Researcher: The surface this minibinder covers on its target, a dTDP-glucose pyrophosphorylase from Lactobacillaceae, takes in the N-terminal strand, one face of a helix and nearby loops.

The target sequence is: MDKVILDPNILRKYTLNKYIEAERKNRYIAADLKRKATAYARDVFLQAITYNVSFSWPTKLKFDWYLPDRRIDPDNWTFTQKFIFDGMQRAQIGKRVFLDNDNVKNIKGFDHDFYVDKENPRLEIYEMEVVHEI

The 68-residue starting binder is: RIVRPLRPEAVRSVLARVLAYFSTADRLAAARDVLENSPDEQERSVARVLVAKLEAGDSVEPVSLGVN

The predicted pose of the binder on its target:
């Protein structure tokens, strides 16, 4: 099964609390944070395109978090999904785009599970095995 | 297949080497050289994206690149 991996040690810069802190300082700091988080995610999905890795839209998505520790709460981590979907939409090579729009037509749902793996922290993203009625 | 994130330092390093050239042809040659010859898997992955974008005629300005 094809998987796309992101690094929680990078994503921790863009959690909900980090975004709120940036907005309270000023809008330029918040805009910069959003741009950096989106670009990080976009880079991974650009690679996916070059390896012919894609999701079959519409689909449900699974997010398996292997966290380095338990210091940051799940709702802070799941907030980064906003930037991950923005990254998917901005991952384009020529006419190929990883996700054309992050709407209910394309994204039927998502699940998040959390584990701790100090030795190999990672976020794994893949399509959920979906039983499609025939 | 498992797709892994690019480290920002590898992105910046390969971009700097490719964008040292001005023409698309020279940039393609530079990116292909990194893709073929770099011992660093991260650098090869960045180069792979740049080759694909250049072949497609995409902009490779730093702001418009997907690897910043």
């Amino acid at each position: 099964m094809d998987k796309v991996i992101l690094d929680p040690n990078i994503l921790r810069k863009y959690t909900l609390n980090k975004y709120i802190e940036a907005e309270r300082k000023n809008r330029y700091i918040a805009a910069d944070l959003k741009r950096k988080a989106t670009a990080y995610a976009r880079d991974v999905f650009l690679q996916a395109i070059t390896y012919n890795v894609s999701f079959s839209w519409p689909t449900k998505l699974k997010f398996d978090w292997y966290l380095p520790d338990r210091r940051i709460d799940p709702d802070n981590w799941t907030f980064t999904q906003k930037f991950i979907f923005d990254g998917m939409q901005r991952a384009q090579i020529g006419k190929r785009v990883f996700l054309d729009n992050d709407n209910v037509k394309n994204i039927k749902g998502f699940d998040h599970d959390f584990y701790v793996d100090k030795e190999n922290p990672r976020l794994e993203i893949y399509e959920m095995e979906v039983v499609h009625e025939i | 297949r498992i797709v892994r994130p690019l480290r920002p330092e590898a992105v910046r390093s390969v971009l700097a080497r490719v964008l040292a050239y001005f023409s698309t042809a020279d940039r393609l040659a530079a990116a292909r050289d990194v893709l073929e010859n770099s011992p660093d898997e991260q650098e090869r992955s960045v180069a792979r994206v740049l080759v694909a974008k250049l072949e497609a005629g995409d902009s490779v300005e730093p702001v418009s690149l997907g690897v910043n």

How do they meet?

Modeller: The binder's N-terminal segment pairs with the backbone of target Lys3 and Ile5. Its third helix lies against target Leu46, Gln47, Thr50, Tyr51 and Ile93, and its C-terminal loop reaches target Arg42. All structures and effects on binding here are computed predictions, not laboratory measurements.

Researcher: What does K53L do in the binder's third helix?

Modeller: It is predicted to improve binding, and the mutant becomes the current lead. Lys53 rests against target Leu46 and Ile93 and hydrogen-bonds to the Gln92 backbone. Leucine keeps only the Leu46 contact, which suggests that a nonpolar partner for Leu46 is worth more than lysine's reach.

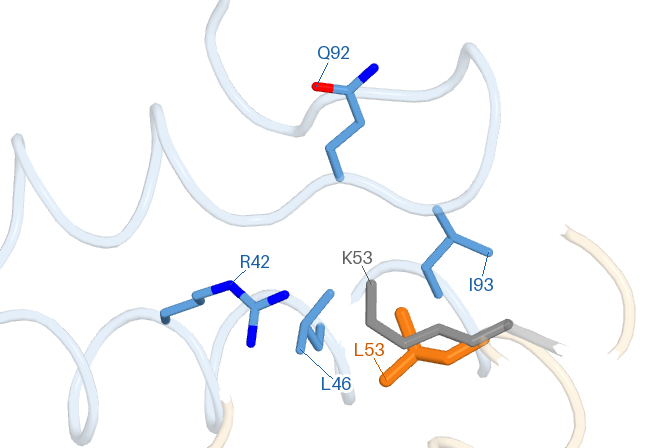
K53L near target Arg42, Leu46, Gln92 and Ile93, with the old side chain gray, the new one orange and target residues blue. Only one of the repeated predictions is pictured each time, with dashes for its possible hydrogen bonds; a bond that most other predictions lack is treated as absent in the text.

Researcher: And P62D, in the C-terminal loop?

Modeller: Predicted affinity rises, so it joins the current lead. Pro62 has no steady target contact, while aspartate grazes target Ala39, Arg42 and Asp43, and binder Leu65 gains a contact with target Arg35. A negative charge near Arg42 may help, as may freeing the loop from proline's rigidity.

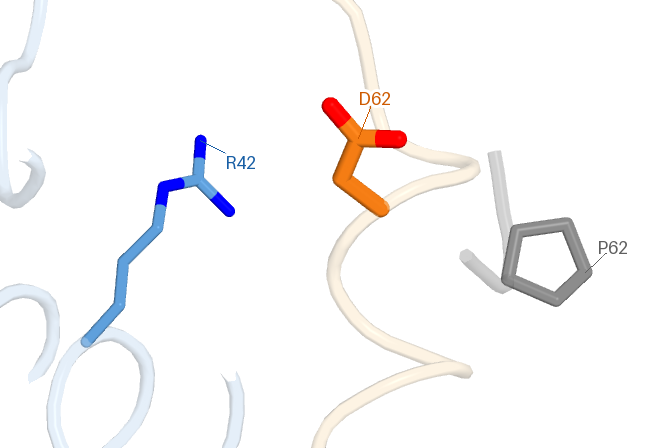
P62D beside target Arg42, with the old binder laid onto the new pose.

Researcher: How does R48K fare?

Modeller: It is predicted to be harmless, but brings no gain and is not kept. Like arginine, lysine at this third-helix position hydrogen-bonds to the backbone of target Thr50 and lies against Thr50 and Tyr51. Either long, flexible donor seems to serve.

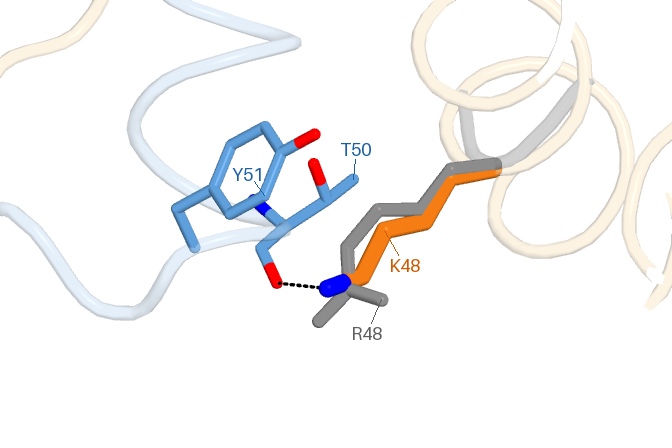
R48K with target Thr50 and Tyr51.

Researcher: What about R1K/A52V?

Modeller: The modelled interaction gets much weaker, and the current lead stays. At the binder's tip, Lys1 adds a hydrogen bond to the backbone of target Tyr51. In the helix, Val52 touches target Thr50 as well as Ile93, while binder Arg48 trades its bond to the Thr50 backbone for one to Tyr51, and binder Ala56 leaves Ile93. These shifts do not establish which mutation is responsible.

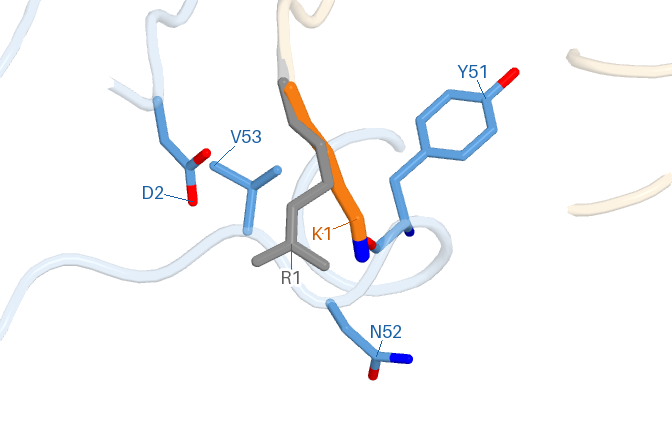
R1K with target Asp2, Tyr51, Asn52 and Val53.

Researcher: What if R1E reverses the charge at the tip?

Modeller: Predicted affinity is about unchanged, so Arg1 stays. Glutamate keeps the bonds to target Asp2 and Lys3 and the contact with Val53. Those bonds use the binder's backbone, which probably explains why charge matters so little.

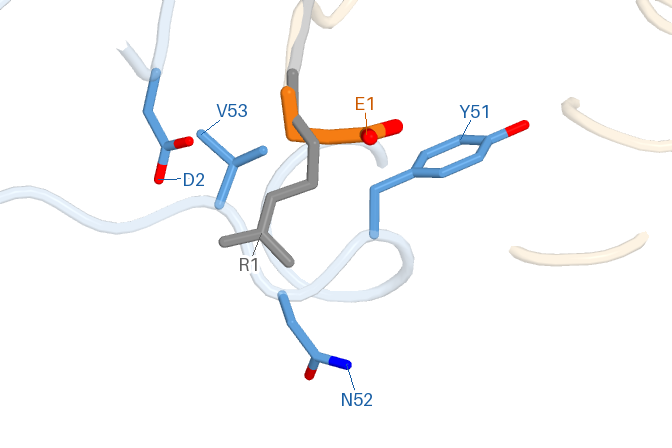
R1E with target Asp2, Tyr51, Asn52 and Val53.

Researcher: Back in the helix, what comes of L53H?

Modeller: It is expected to hurt binding and is dropped. Histidine still touches target Leu46, adds Arg42 and hydrogen-bonds to Asp43. However, binder Arg48 and Asp58 lose their bonds to the target backbone, and binder Ala56 loses target Ile93. New polar contacts, here and elsewhere, apparently cannot replace leucine's nonpolar fit.

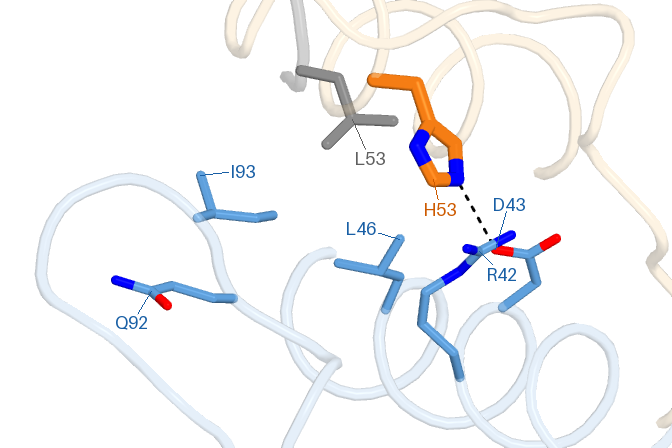
L53H among target Arg42, Asp43, Leu46, Gln92 and Ile93.

Researcher: How about I2Y/P5V in the N-terminal segment?

Modeller: Predicted affinity falls sharply, and neither is kept. Tyr2 retains isoleucine's contact with target Ile5 and adds Lys3, while Val5 touches target Ile5, Leu6 and Asp7 just as proline does. Binder Arg1 slips off target Val53, but that hardly explains so large a drop. Isoleucine's branching or proline's rigidity may hold this segment in shape for pairing.

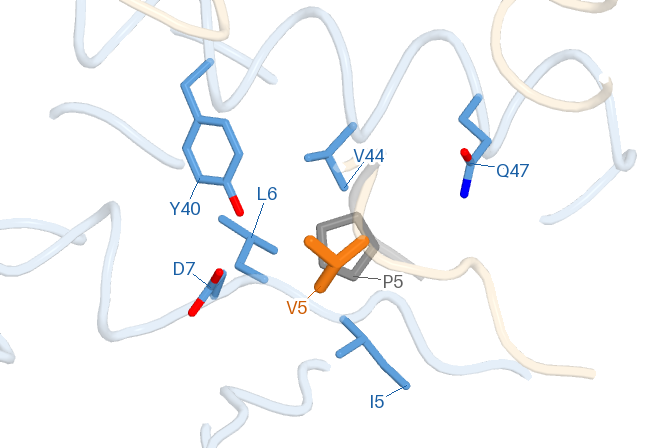
P5V with target Ile5, Leu6, Asp7, Tyr40, Val44 and Gln47.

Researcher: And I2F/D58E?

Modeller: This pair is predicted to impair binding severely, so it is discarded. Phe2 adds target Lys3 to the Ile5 contact, and Glu58, just past the third helix, keeps aspartate's bond to the backbone of target Gly94. Binder Arg1 loses target Asp2 and Val53, and binder Arg48 loses its bond to the target Thr50 backbone. A ring at position 2 is a suspect in both mutants, though neither isolates it.

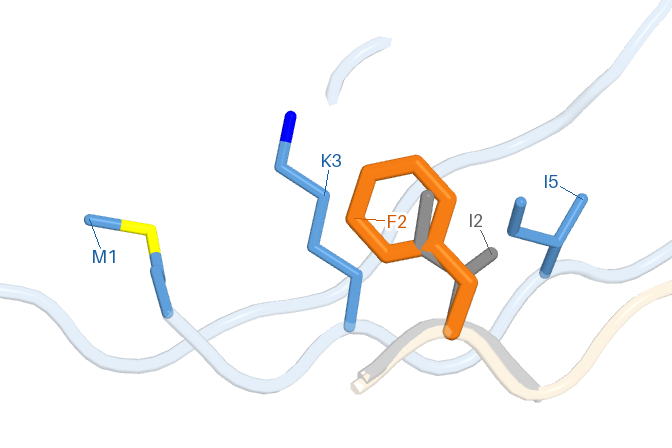
I2F with target Met1, Lys3 and Ile5.

Researcher: What happens with R48Y/D58E?

Modeller: It is predicted to be very harmful, leaving the current lead in place. Tyr48 still touches target Thr50 but gives up arginine's hydrogen bond there and its contact with Tyr51. Glu58 now only brushes target Gln92, Ile93 and Gly94, without aspartate's hydrogen bond. Either loss could matter, and D58E is also shared with the previous mutant.

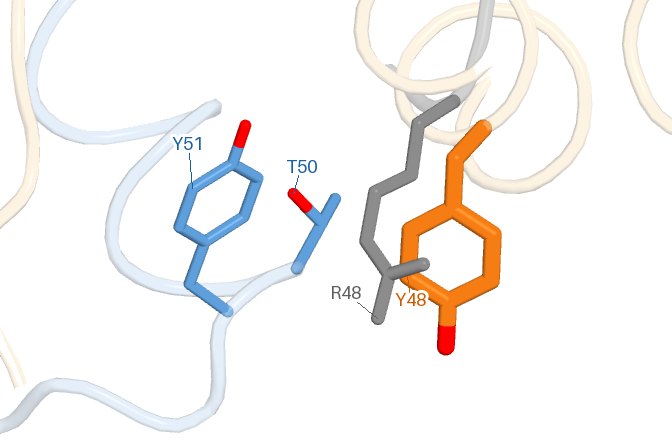
R48Y with target Thr50 and Tyr51.

Researcher: What does G66M do near the C-terminus?

Modeller: The modelled interaction gets weaker, so glycine stays. Gly66 skims target Lys36, Ala39, Tyr40 and Asp43, whereas methionine settles against Tyr40 and Asp43. The added contacts do not explain the decline; perhaps the loop needs glycine's flexibility here.

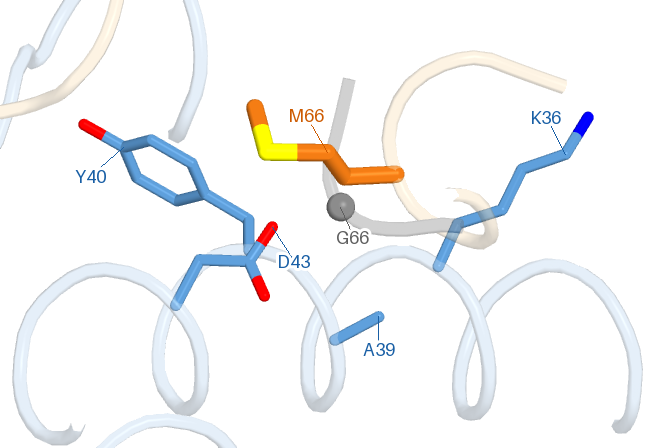
G66M with target Lys36, Ala39, Tyr40 and Asp43.

Researcher: And V49H, in the third helix?

Modeller: It is expected to hurt binding badly and is not carried forward. Val49 sits against target Leu46 and Gln47, but histidine exchanges Gln47 for Asp43, and neighbouring binder Arg48 loses its hold on target Thr50. Although the C-terminal loop gains bonds to target Asp43, the larger, polar ring seems a poor fit between the two helices.

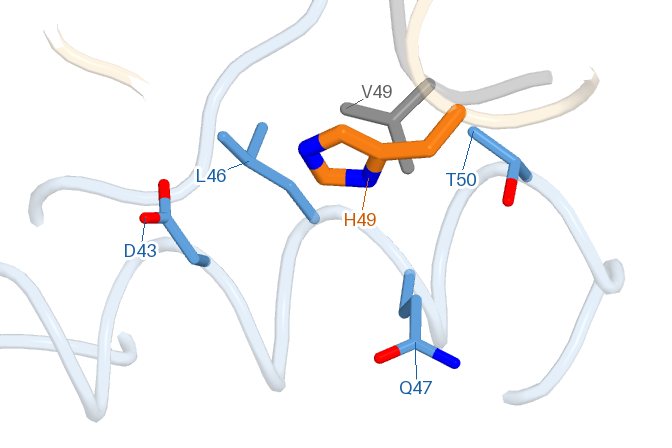
V49H with target Asp43, Leu46, Gln47 and Thr50.

Researcher: How does R1K/L6P turn out?

Modeller: The modelled interaction gets stronger, and both mutations enter the current lead. Lys1 again adds a bond to the backbone of target Tyr51, while Pro6 has only a glancing contact with target Gln47, where leucine rests fully. Gln47 bonds to binder Ser45 instead of the binder's Arg4 backbone, and the backbones of binder Ser64 and Leu65 bond to target Asp43. Proline may steady the N-terminal segment, but its contribution is not isolated.

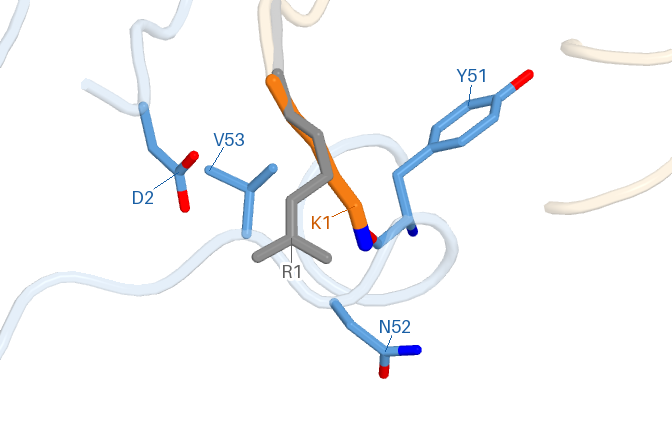
R1K with target Asp2, Tyr51, Asn52 and Val53.

Researcher: What about K1M/A56L?

Modeller: Predicted affinity holds about level, and neither is adopted. Met1 keeps the backbone pairing and leans on target Tyr51 instead of hydrogen-bonding to it. In the third helix, Leu56 touches target Ile93 as alanine does. Binder Asp62 gains a salt bridge with target Arg42 while binder Asp58 loses its bond to target Gly94, so the changes may cancel.

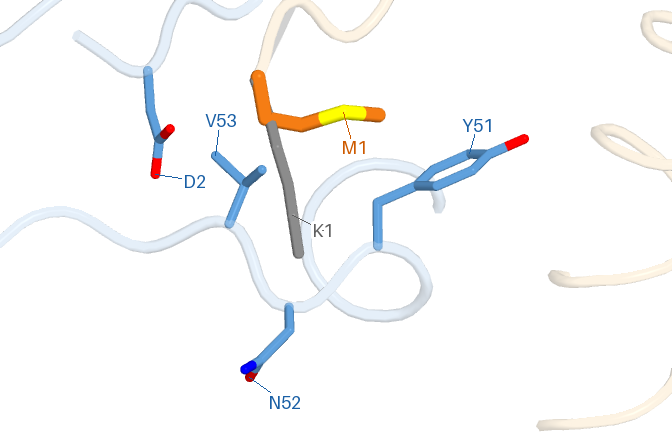
K1M with target Asp2, Tyr51, Asn52 and Val53.

Researcher: And E9K, in the first helix?

Modeller: It is predicted to be neutral, and Glu9 stays. Neither side chain makes a lasting contact with the target, which probably explains the indifference to charge.

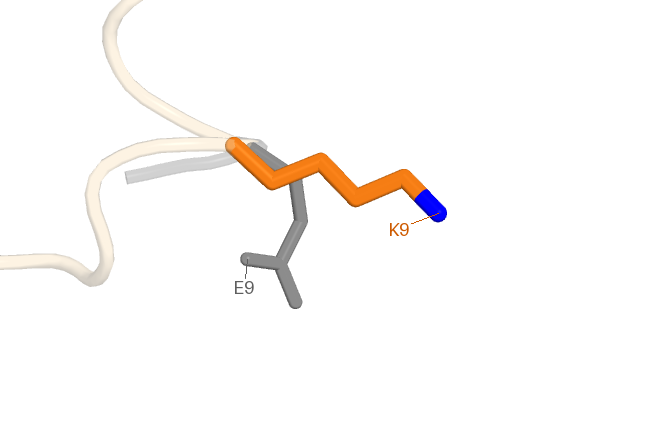
E9K, with no target residue close enough to be drawn.

Researcher: What does S64G/L65F do in the C-terminal loop?

Modeller: It is expected to help binding, making this mutant the current lead. Both positions keep their backbone bonds to target Asp43, and Phe65 adds target Val44 to leucine's contacts with Asp43 and Gln47. Binder Arg4 regains its bond to target Gln47, while binder Ser45 loses one to target Tyr51. The ring may cover the helix better, or glycine may ease the loop into place.

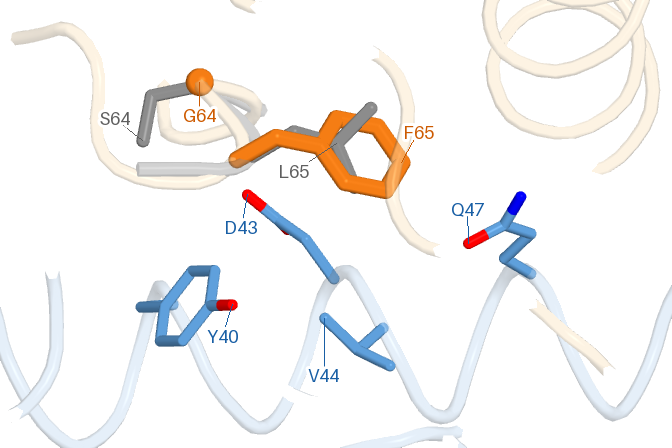
S64G/L65F with target Tyr40, Asp43, Val44 and Gln47.

Researcher: How does A52V/F65A compare?

Modeller: The modelled interaction is about as strong as before, so the current lead stands. Val52 again adds target Thr50 to Ile93, and binder Arg48 again loses its bond to the Thr50 backbone. Ala65 leaves phenylalanine's site and lies loosely by target Arg35, Lys36 and Ala39. A new salt bridge from binder Asp62 to target Arg35 may compensate. In this combination, at least, valine is tolerated and the ring is dispensable.

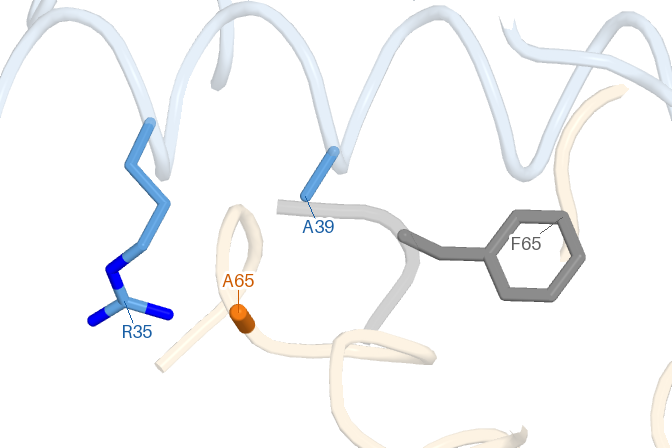
F65A with target Arg35 and Ala39, the old binder laid onto the new pose.

Researcher: Which design is best overall?

Modeller: The one carrying R1K/L6P/K53L/P62D/S64G/L65F. It is predicted to bind far better than the start, and its interface is modelled with confidence.

Its sequence is: KIVRPPRPEAVRSVLARVLAYFSTADRLAAARDVLENSPDEQERSVARVLVALLEAGDSVEDVGFGVN

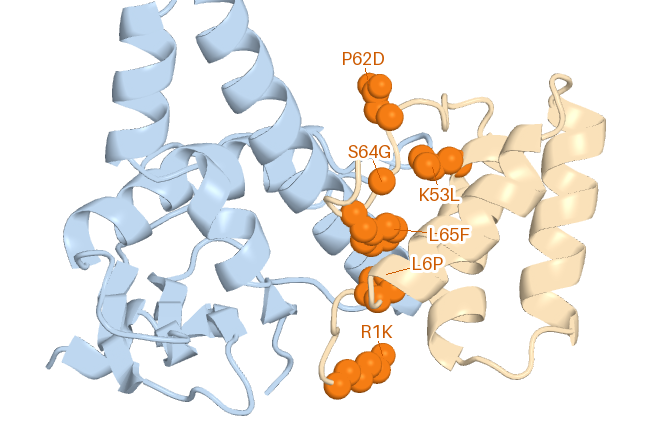
The whole final complex, with the target pale blue, the binder pale orange and side chains that differ from the start as orange spheres.

Researcher: So what does this target want from a binder?

Modeller: At the target's N-terminal strand, the predictions favor backbone pairing through binder positions 1 and 3, with Ile2 and Pro5 against target Ile5, and binder Val3 against target Gln47, Ala48 and Val53. Position 1 accepts varied side chains, and lysine there does well together with Pro6.

In the binder's third helix, they favor a long hydrogen-bond donor at 48 for target Thr50, and aliphatic residues at 49 and 53 for target Leu46. Nonpolar residues at 52 and 56 cover target Ile93. In the following loop, they favor Asp58 by target Gly94, Asp62 by target Arg42, the Gly64 and Phe65 pair bonding through its backbone to target Asp43, and glycine at 66.

They disfavor histidine at binder positions 49 and 53 and methionine at 66. Aromatic residues at 2 or 48, Val5, Glu58 and the R1K/A52V pair also call for caution, though that evidence comes only from double mutants. On this surface, extra contacts from a larger side chain are a poor guide to predicted affinity.